# Mutating a nanobody against a Pseudomonas thioredoxin family protein

The target was a thioredoxin family protein from Pseudomonas, or possibly one domain of it: MPIRDVSEAEFNRAMHLLGMPALLYVWAPWCAPCRLFSPIYQQTVTPFPGVAAFRINAASAPQIQTALNLATVPAVLAFNRDGKETGRFIGLKNGQQLHEWVLAHLTTPAPPSPR

The starting binder was this nanobody, numbered sequentially along its chain: DVQLQESGGGSVQAGGSLTLSCTASGLTSGTFFIGWYRQAPGKERELIATITWDGKADYKDSVQGRFIITRDNTGDNTKSTVTLQMNRLKPEDTAVYYCNTYDIRRRKDTWGQGTRVTVSS

This is the structural model for those sequences.
């Protein structure tokens, strides 16, 4: 799936309507490890079928770190098809580590939907 | 203004070593990093190593264990000299090497002019 660059508002709208698992990568241009991780995220996540992949630039979304309770970047958050967060990490992963993490968190059962 | 200048490029046979330097001035205290990128002929510029103001180094997997990035620790956070020690060089390391930082005041990257490295088999 192609990775979408989103604003905070675009991400929030997408999560209410999506109906599929999602990943959100939070980065910033002043973040040194983000410079190494951004191509890893692109290359590793793009081939995954059935996942909506997003990234958000904290320089253009100044509230995003507070809204997600993130102390630092880079960070990746996983969400189930109901828009509930199922996991996150902060910091660098290599391609194999990221691949394994995505598999583990996209196969995590969603919480039961309320009726 | 942030200014960067590279030096130390040259030609070496495979297995050899080279040391590159990047002199930087006008840095923003406490938030800067220096990155080394390289661009092989016909390829995109790629990041290979970074070092932060407090000395934390990170590497692309392709150079991990062969390249060592270090900086002087002078206490003057607006200036730095960053060194890239390149060991066990391979023909695939042939490229123009650039140092880079993000200029927070101007909200854009700043680049040096580049220094050429050629590794012969």
């Amino acid at each position: 799936m192609p990775i979408r660059d989103v604003s905070e508002a675009e991400f929030n709208r997408a999560m209410h309507l999506l109906g599929m698992p999602a990943l959100l990568y939070v980065w910033a241009p002043w973040c040194a490890p983000c410079r190494l991780f951004s191509p890893i995220y692109q290359q590793t996540v793009t081939p995954f079928p059935g996942v909506a992949a997003f990234r958000i630039n904290a320089a253009s979304a100044p509230q995003i770190q507070t809204a997600l309770n993130l102390a630092t970047v880079p960070a990746v958050l996983a969400f189930n098809r109901d828009g509930k967060e199922t996991g996150r990490f902060i910091g660098l992963k290599n391609g194999q580590q990221l691949h394994e993490w995505v598999l583990a968190h996209l196969t995590t059962p969603a919480p039961p939907s309320p009726r | 203004d942030v200014q960067l200048q590279e030096s130390g490029g040259g030609s070496v046979q495979a297995g050899g070593s080279l040391t590159l330097s990047c002199t930087a001035s006008g840095l923003t205290s406490g938030t800067f990093f220096i990155g080394w990128y390289r661009q092989a002929p016909g390829k995109e510029r790629e990041l290979i190593a970074t070092i932060t103001w407090d000395g934390k180094a990170d590497y692309k997997d392709s150079v991990q264990g062969r390249f060592i990035i270090t900086r002087d620790n002078t206490g003057d956070n607006t200036k730095s000299t960053v060194t890239l020690q390149m060991n066990r060089l391979k023909p695939e390391d042939t490229a123009v090497y650039y140092c880079n930082t993000y200029d927070i005041r101007r909200r854009k990257d700043t680049w040096g002019q580049g220094t050429r490295v050629t590794v012969s088999s």

All structures and binding outcomes here were predicted by computer, and none was measured.

## Round 1: Arg106 to Leu

Grafting Arg106 to Leu onto the starting design, the first incumbent, loosened its predicted grip on the target. Arg106, in CDR3, had made no lasting contact with the target, yet with leucine the binder could not be placed reliably. The contacts did not explain the loss.

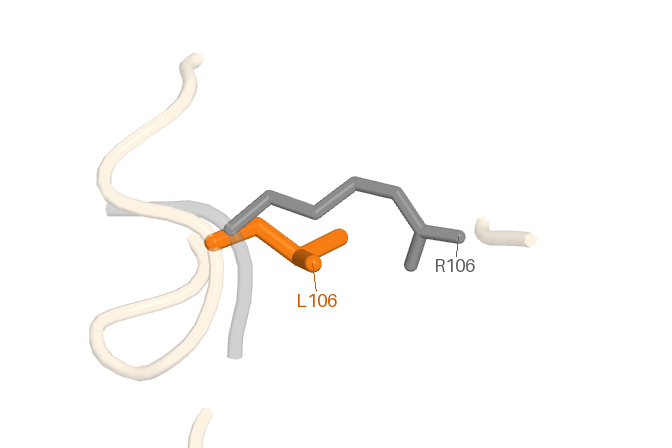
Arg106 to Leu, with the old side chain gray and the new one orange; target residues, blue in these close-ups, are too distant to appear. Only one of the repeated predictions is pictured each time, with dashes for its possible hydrogen bonds; only those that persist from model to model count as bonds in the text.

## Round 2: Asp58 to Tyr and Tyr59 to Gln

Introducing Asp58 to Tyr and Tyr59 to Gln sharply lowered the predicted affinity. In CDR2, Asp58 had grazed the target's Leu36 and Leu92, and Tyr59 had grazed Leu36. The variant had no dependable binding position, and the loss could not be assigned to either mutation alone.

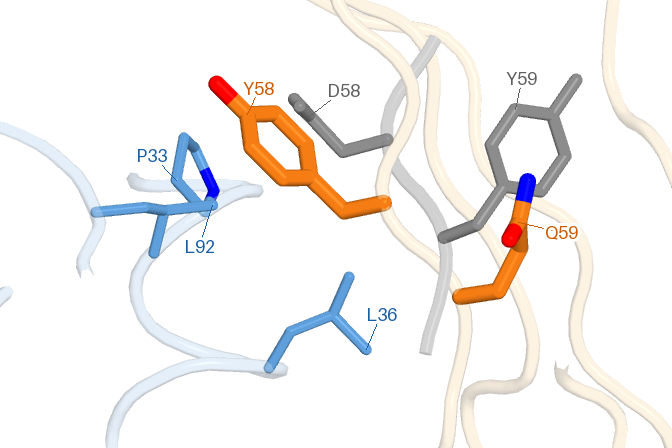
Asp58 to Tyr and Tyr59 to Gln, with the target's Pro33, Leu36 and Leu92.

## Round 3: Tyr102 to Lys and Ile104 to Met

With Tyr102 to Lys and Ile104 to Met, modelled binding was far weaker than in the incumbent. Both CDR3 residues had rested against the target's Trp30, and Tyr102 also against its Pro29. No reliable complex emerged. Trading a flat ring for a flexible, charged chain may have hurt, although the two mutations were not separated.

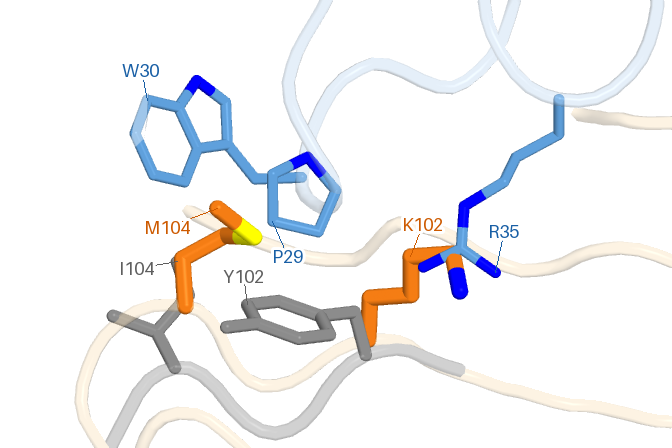
Tyr102 to Lys and Ile104 to Met, laid onto the earlier pose beside the target's Pro29, Trp30 and Arg35.

## Round 4: Asp109 to Tyr

Grafting Asp109 to Tyr onto the incumbent greatly loosened its predicted grip. Asp109, in CDR3, had formed a salt bridge with Arg35 on a target helix. Neutral tyrosine cannot supply that charge pairing, and the variant found no convincing position, suggesting that the bridge helped anchor the binder.

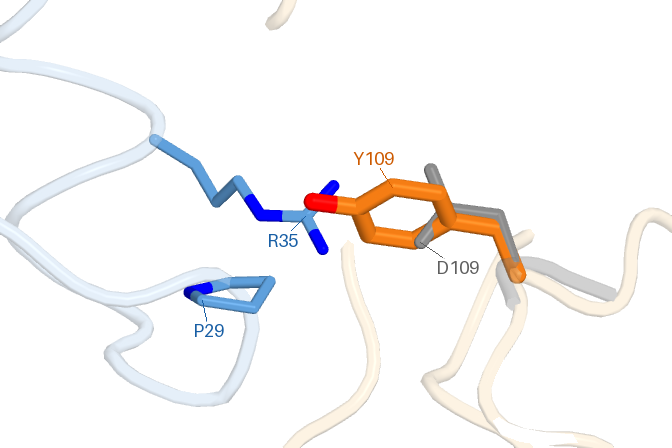
Asp109 to Tyr, laid onto the earlier pose beside the target's Pro29 and Arg35.

## Round 5: Asp58 to Trp

Introducing Asp58 to Trp lowered the predicted affinity steeply. The aspartate's light contact with the target's Leu36 and Leu92 gave way to an uncertain placement of the whole binder. Leucines generally welcome nonpolar partners, but tryptophan's fused rings may have been too bulky or awkwardly shaped here.

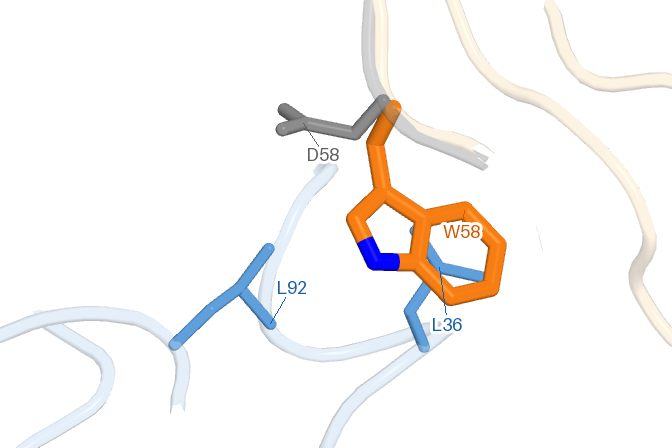
Asp58 to Trp, laid onto the earlier pose beside the target's Leu36 and Leu92.

## Round 6: Tyr102 to His

In the Tyr102 to His variant, computed binding was much weaker than in the incumbent, with no trustworthy pose. Histidine is aromatic, but smaller and more polar than tyrosine, so it probably covered the target's Pro29 and Trp30 poorly. This round showed that changing position 102 alone was enough to unsettle the modelled complex.

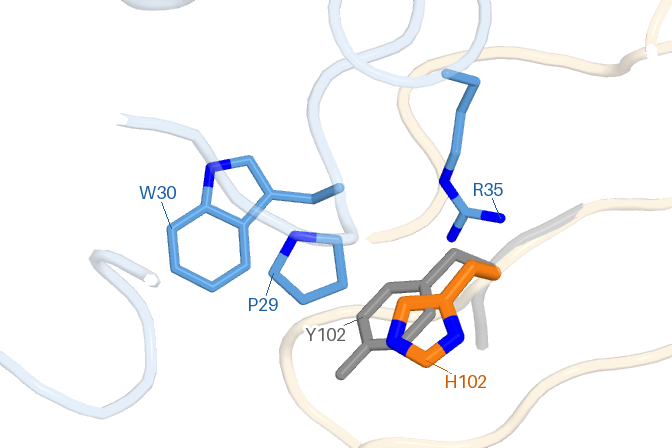
Tyr102 to His, laid onto the earlier pose beside the target's Pro29, Trp30 and Arg35.

## Round 7: Asp58 to Tyr and Ile104 to Glu

Grafting Asp58 to Tyr and Ile104 to Glu onto the incumbent improved its predicted grip, and both were carried forward. Where aspartate had only skimmed the surface, Tyr58 lay against the target's Ala32, Pro33, Leu36 and Leu92, a nonpolar patch suited to a ring. Glu104 gave up isoleucine's contact with the target's Trp30.

Neither mutation could claim the gain alone. Tyr58 had also appeared in round 2, so its effect seemed to depend on the accompanying mutation.

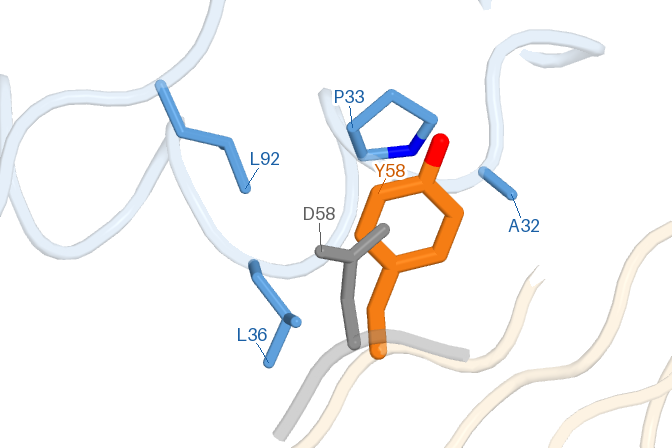
Asp58 to Tyr, with the target's Ala32, Pro33, Leu36 and Leu92.

## Round 8: Phe33 to Asn

Introducing Phe33 to Asn left the predicted affinity about the same, and the incumbent stayed. Phe33, in CDR1, had nestled against the target's Trp30, Ala32 and Arg35. Asparagine kept the Ala32 contact and hydrogen-bonded to the backbone of Trp30, perhaps compensating for the missing ring. Meanwhile, the binder's Glu104 met Trp30 and its Phe32 lost touch with it.

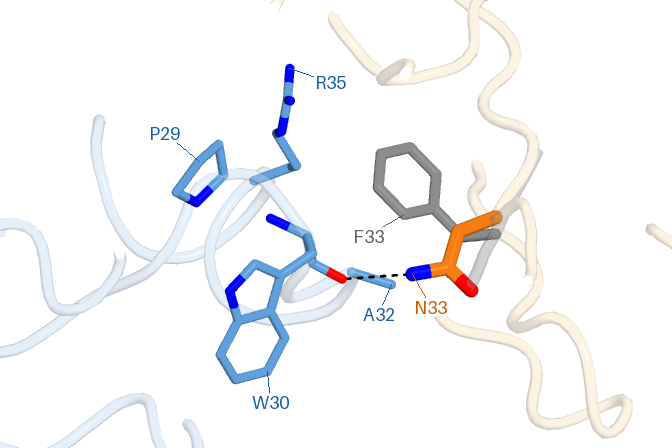
Phe33 to Asn, with the target's Pro29, Trp30, Ala32 and Arg35.

## Round 9: Phe32 to Tyr

In the Phe32 to Tyr variant, predicted binding was stronger, making it the new incumbent. This CDR1 position leaned on the target's Trp30 both before and after, so the contacts offered no clear explanation. The added hydroxyl may have suited a site partly exposed to water.

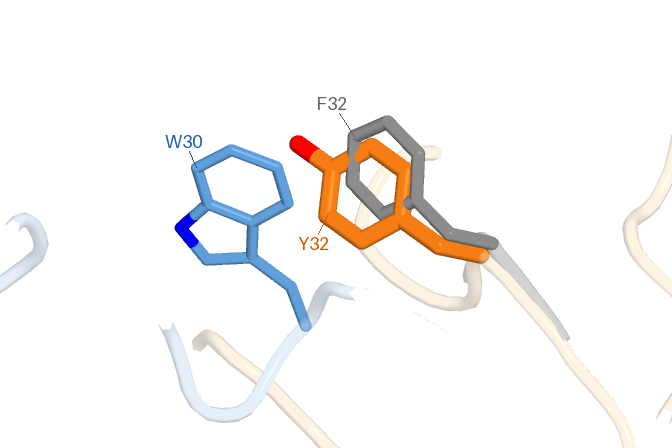
Phe32 to Tyr, with the target's Trp30.

## Round 10: Glu104 to Tyr

Grafting Glu104 to Tyr onto the incumbent loosened its predicted grip severely. Glu104 had held no persistent contact with the target, but with tyrosine the binder had no reliable placement. No lost contact at 104 accounted for this, though a large ring might have crowded neighboring binder residues.

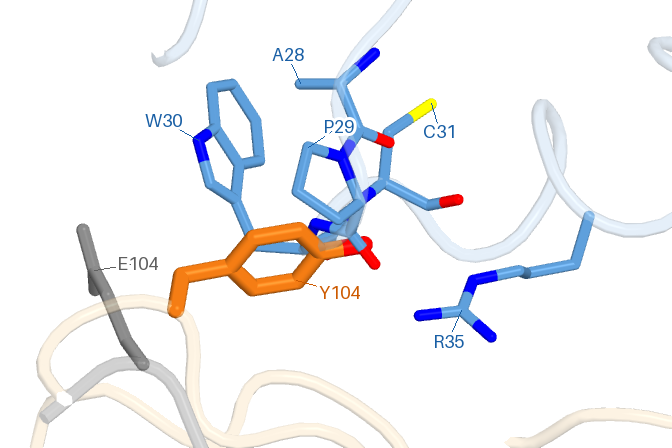
Glu104 to Tyr, laid onto the earlier pose beside the target's Ala28, Pro29, Trp30, Cys31 and Arg35.

## Round 11: Tyr32 to Lys and Trp53 to Arg

Introducing Tyr32 to Lys and Trp53 to Arg raised the predicted affinity, and the pair joined the incumbent. Lys32 kept the contact with the target's Trp30, plausibly because lysine can lay its carbon chain along a ring while its charge stays in water. Position 53, in CDR2, had no sustained target contact with either residue. Which mutation helped remained unresolved.

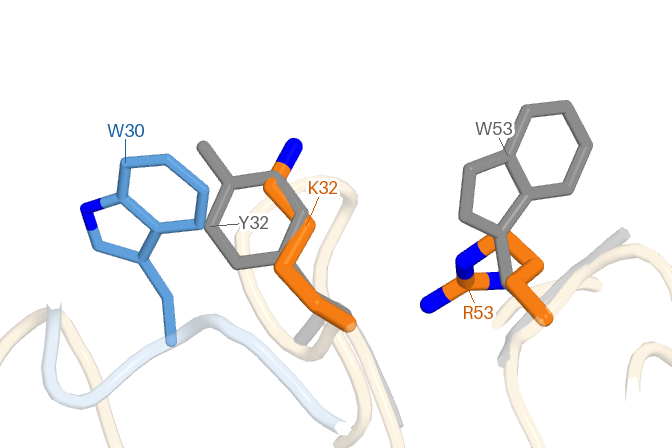
Tyr32 to Lys and Trp53 to Arg, with the target's Trp30.

## Round 12: Glu104 to Tyr

In the Glu104 to Tyr variant of this new incumbent, modelled binding was weaker. Glutamate had just brushed the target's Trp30, whereas Tyr104 settled against Pro29 and Trp30, and the binder's Tyr102 lost both. The binder's Phe33 also reached the target's Cys31, and its Asp61 touched and hydrogen-bonded to the target's Asn94. These additions apparently did not repay the displacement of Tyr102.

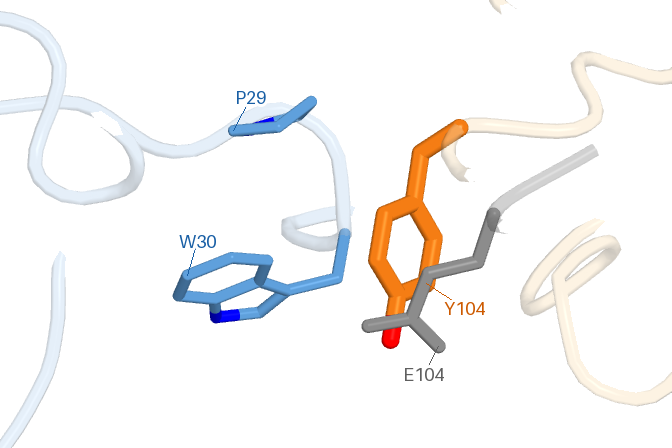
Glu104 to Tyr, with the target's Pro29 and Trp30.

## Round 13: Glu104 to Ile

Grafting Glu104 to Ile onto the incumbent loosened its predicted grip. Restoring the original residue brought back fuller contact with the target's Trp30, so the contacts did not explain the decline. The comparison did favor glutamate in this background, hinting that it had contributed in round 7.

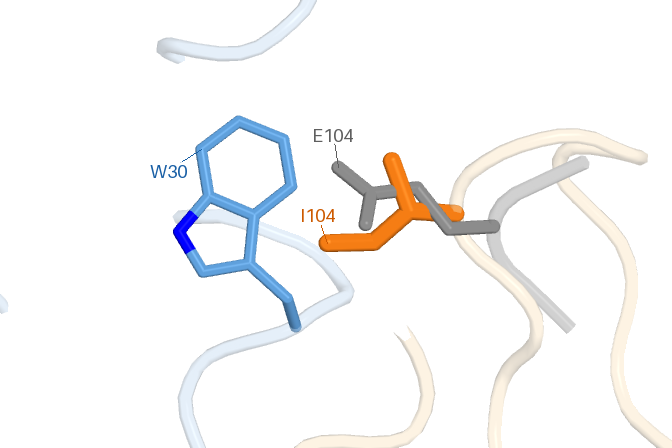
Glu104 to Ile, with the target's Trp30.

## Round 14: Phe33 to Arg and Tyr58 to Ile

Introducing Phe33 to Arg and Tyr58 to Ile greatly lowered the predicted affinity and left the pose uncertain. Phe33 had covered the target's Trp30, Ala32 and Arg35, and Tyr58 its Ala32, Pro33 and Leu92. Arginine might have been repelled by Arg35, and isoleucine might have lacked tyrosine's reach, but neither idea was tested separately.

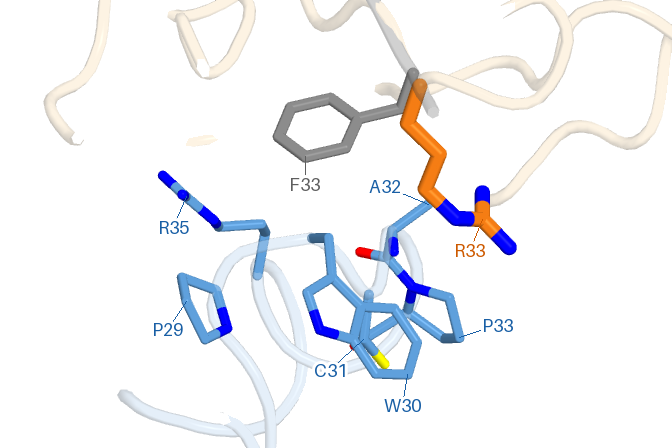
Phe33 to Arg, laid onto the earlier pose beside the target's Pro29, Trp30, Cys31, Ala32, Pro33 and Arg35.

## Round 15: Lys32 to Ile

In the Lys32 to Ile variant, computed binding was weaker than in the incumbent. Both side chains touched the target's Trp30, so contact alone did not distinguish them. Together with round 9, this suggested that position 32 preferred a long side chain with a polar tip to a purely nonpolar one.

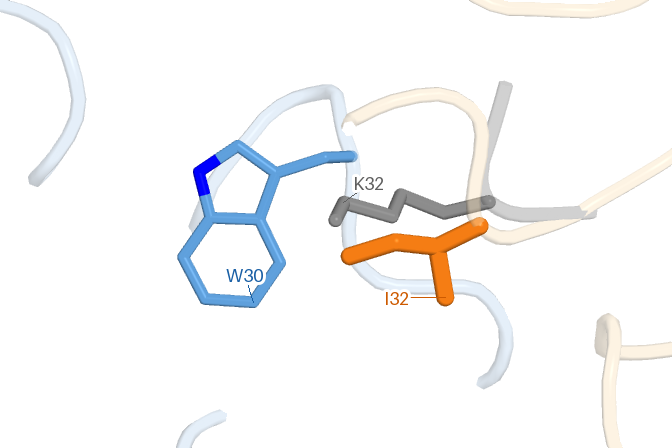
Lys32 to Ile, with the target's Trp30.

## Round 16: Phe33 to Asn and Glu104 to Tyr

Grafting Phe33 to Asn and Glu104 to Tyr onto the incumbent loosened its predicted grip dramatically. Asn33 again touched the target's Ala32 and hydrogen-bonded to the Trp30 backbone, while Tyr104 covered Pro29 and Trp30. The binder's Lys32 and Tyr102 both lost Trp30, although Tyr102 gained the target's Arg35 and Asp61 bonded to its Asn94.

The drop exceeded that of round 12, suggesting that asparagine, tolerated in round 8, was costly in this setting.

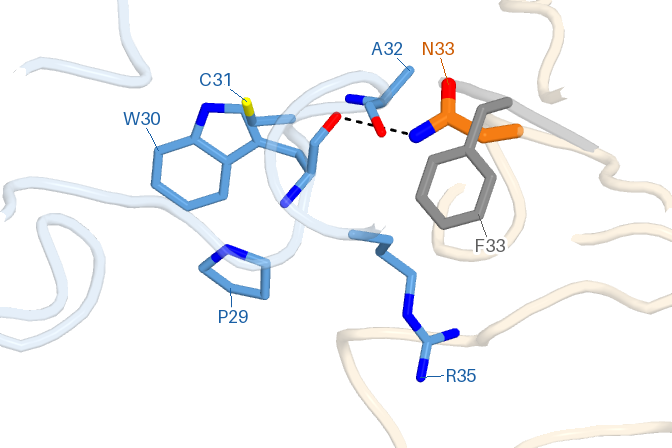
Phe33 to Asn, with the target's Pro29, Trp30, Cys31, Ala32 and Arg35.

## Round 17: Ser29 to Pro and Glu104 to Tyr

Introducing Ser29 to Pro and Glu104 to Tyr lowered the predicted affinity sharply. Tyr104 again took the target's Pro29 and Trp30 from Tyr102. The binder's Phe33 gained the target's Cys31, while its Tyr37 and Asp61 hydrogen-bonded to Arg35 and Asn94, respectively. The binder's position 29, in CDR1, had no stable target contact before or after, so the extra loss relative to round 12 may have reflected proline constraining that loop.

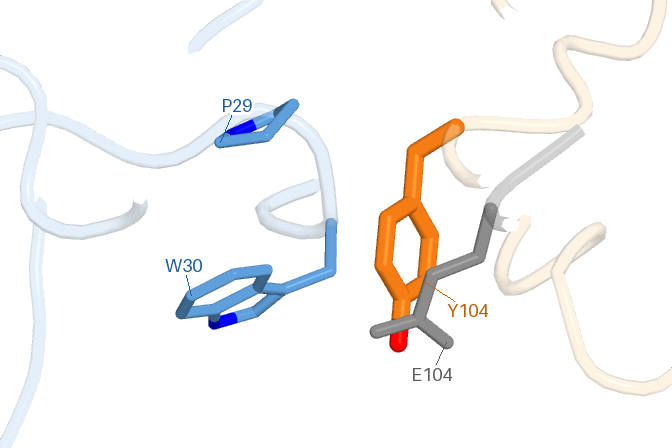
Glu104 to Tyr, with the target's Pro29 and Trp30.

## The final design and what this target wants

The best design came from round 11 and carried Phe32 to Lys, Trp53 to Arg, Asp58 to Tyr and Ile104 to Glu. It was predicted to bind far better than the start, with a confidently modelled interface.

Its sequence was: DVQLQESGGGSVQAGGSLTLSCTASGLTSGTKFIGWYRQAPGKERELIATITRDGKAYYKDSVQGRFIITRDNTGDNTKSTVTLQMNRLKPEDTAVYYCNTYDERRRKDTWGQGTRVTVSS

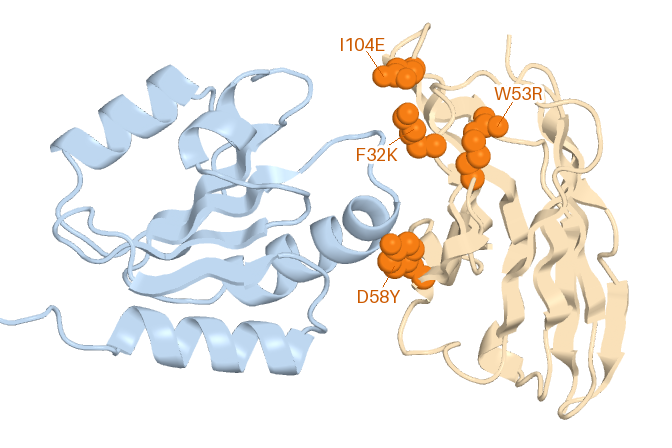
The final complex, with the target pale blue, the binder pale orange and side chains that differ from the start as orange spheres.

The predictions favored a binder that surrounded the target's Trp30 loop and covered the adjoining helix. The binder's Tyr102 supplied a broad ring against Pro29 and Trp30, and Asp109 supplied a negative charge for Arg35. Phe33 spanned Trp30, Ala32 and Arg35, while Tyr58 covered the nonpolar Ala32, Pro33 and Leu92. The binder's Leu47, against Arg35 and Leu36, and Thr50, against Ala32, completed the interface but were never varied.

Beside Trp30, the predictions favored polar-tipped side chains: lysine at binder position 32 and glutamate at 104. Arg53 was retained without evidence of its own benefit.

They argued against replacing Tyr102, Asp109 or Arg106, and against tryptophan at 58 or isoleucine at 32 or 104. Tyrosine at 104 fared poorly in every setting, even when it added contacts, so the predictions favored leaving Tyr102 undisturbed against the target's Pro29 and Trp30.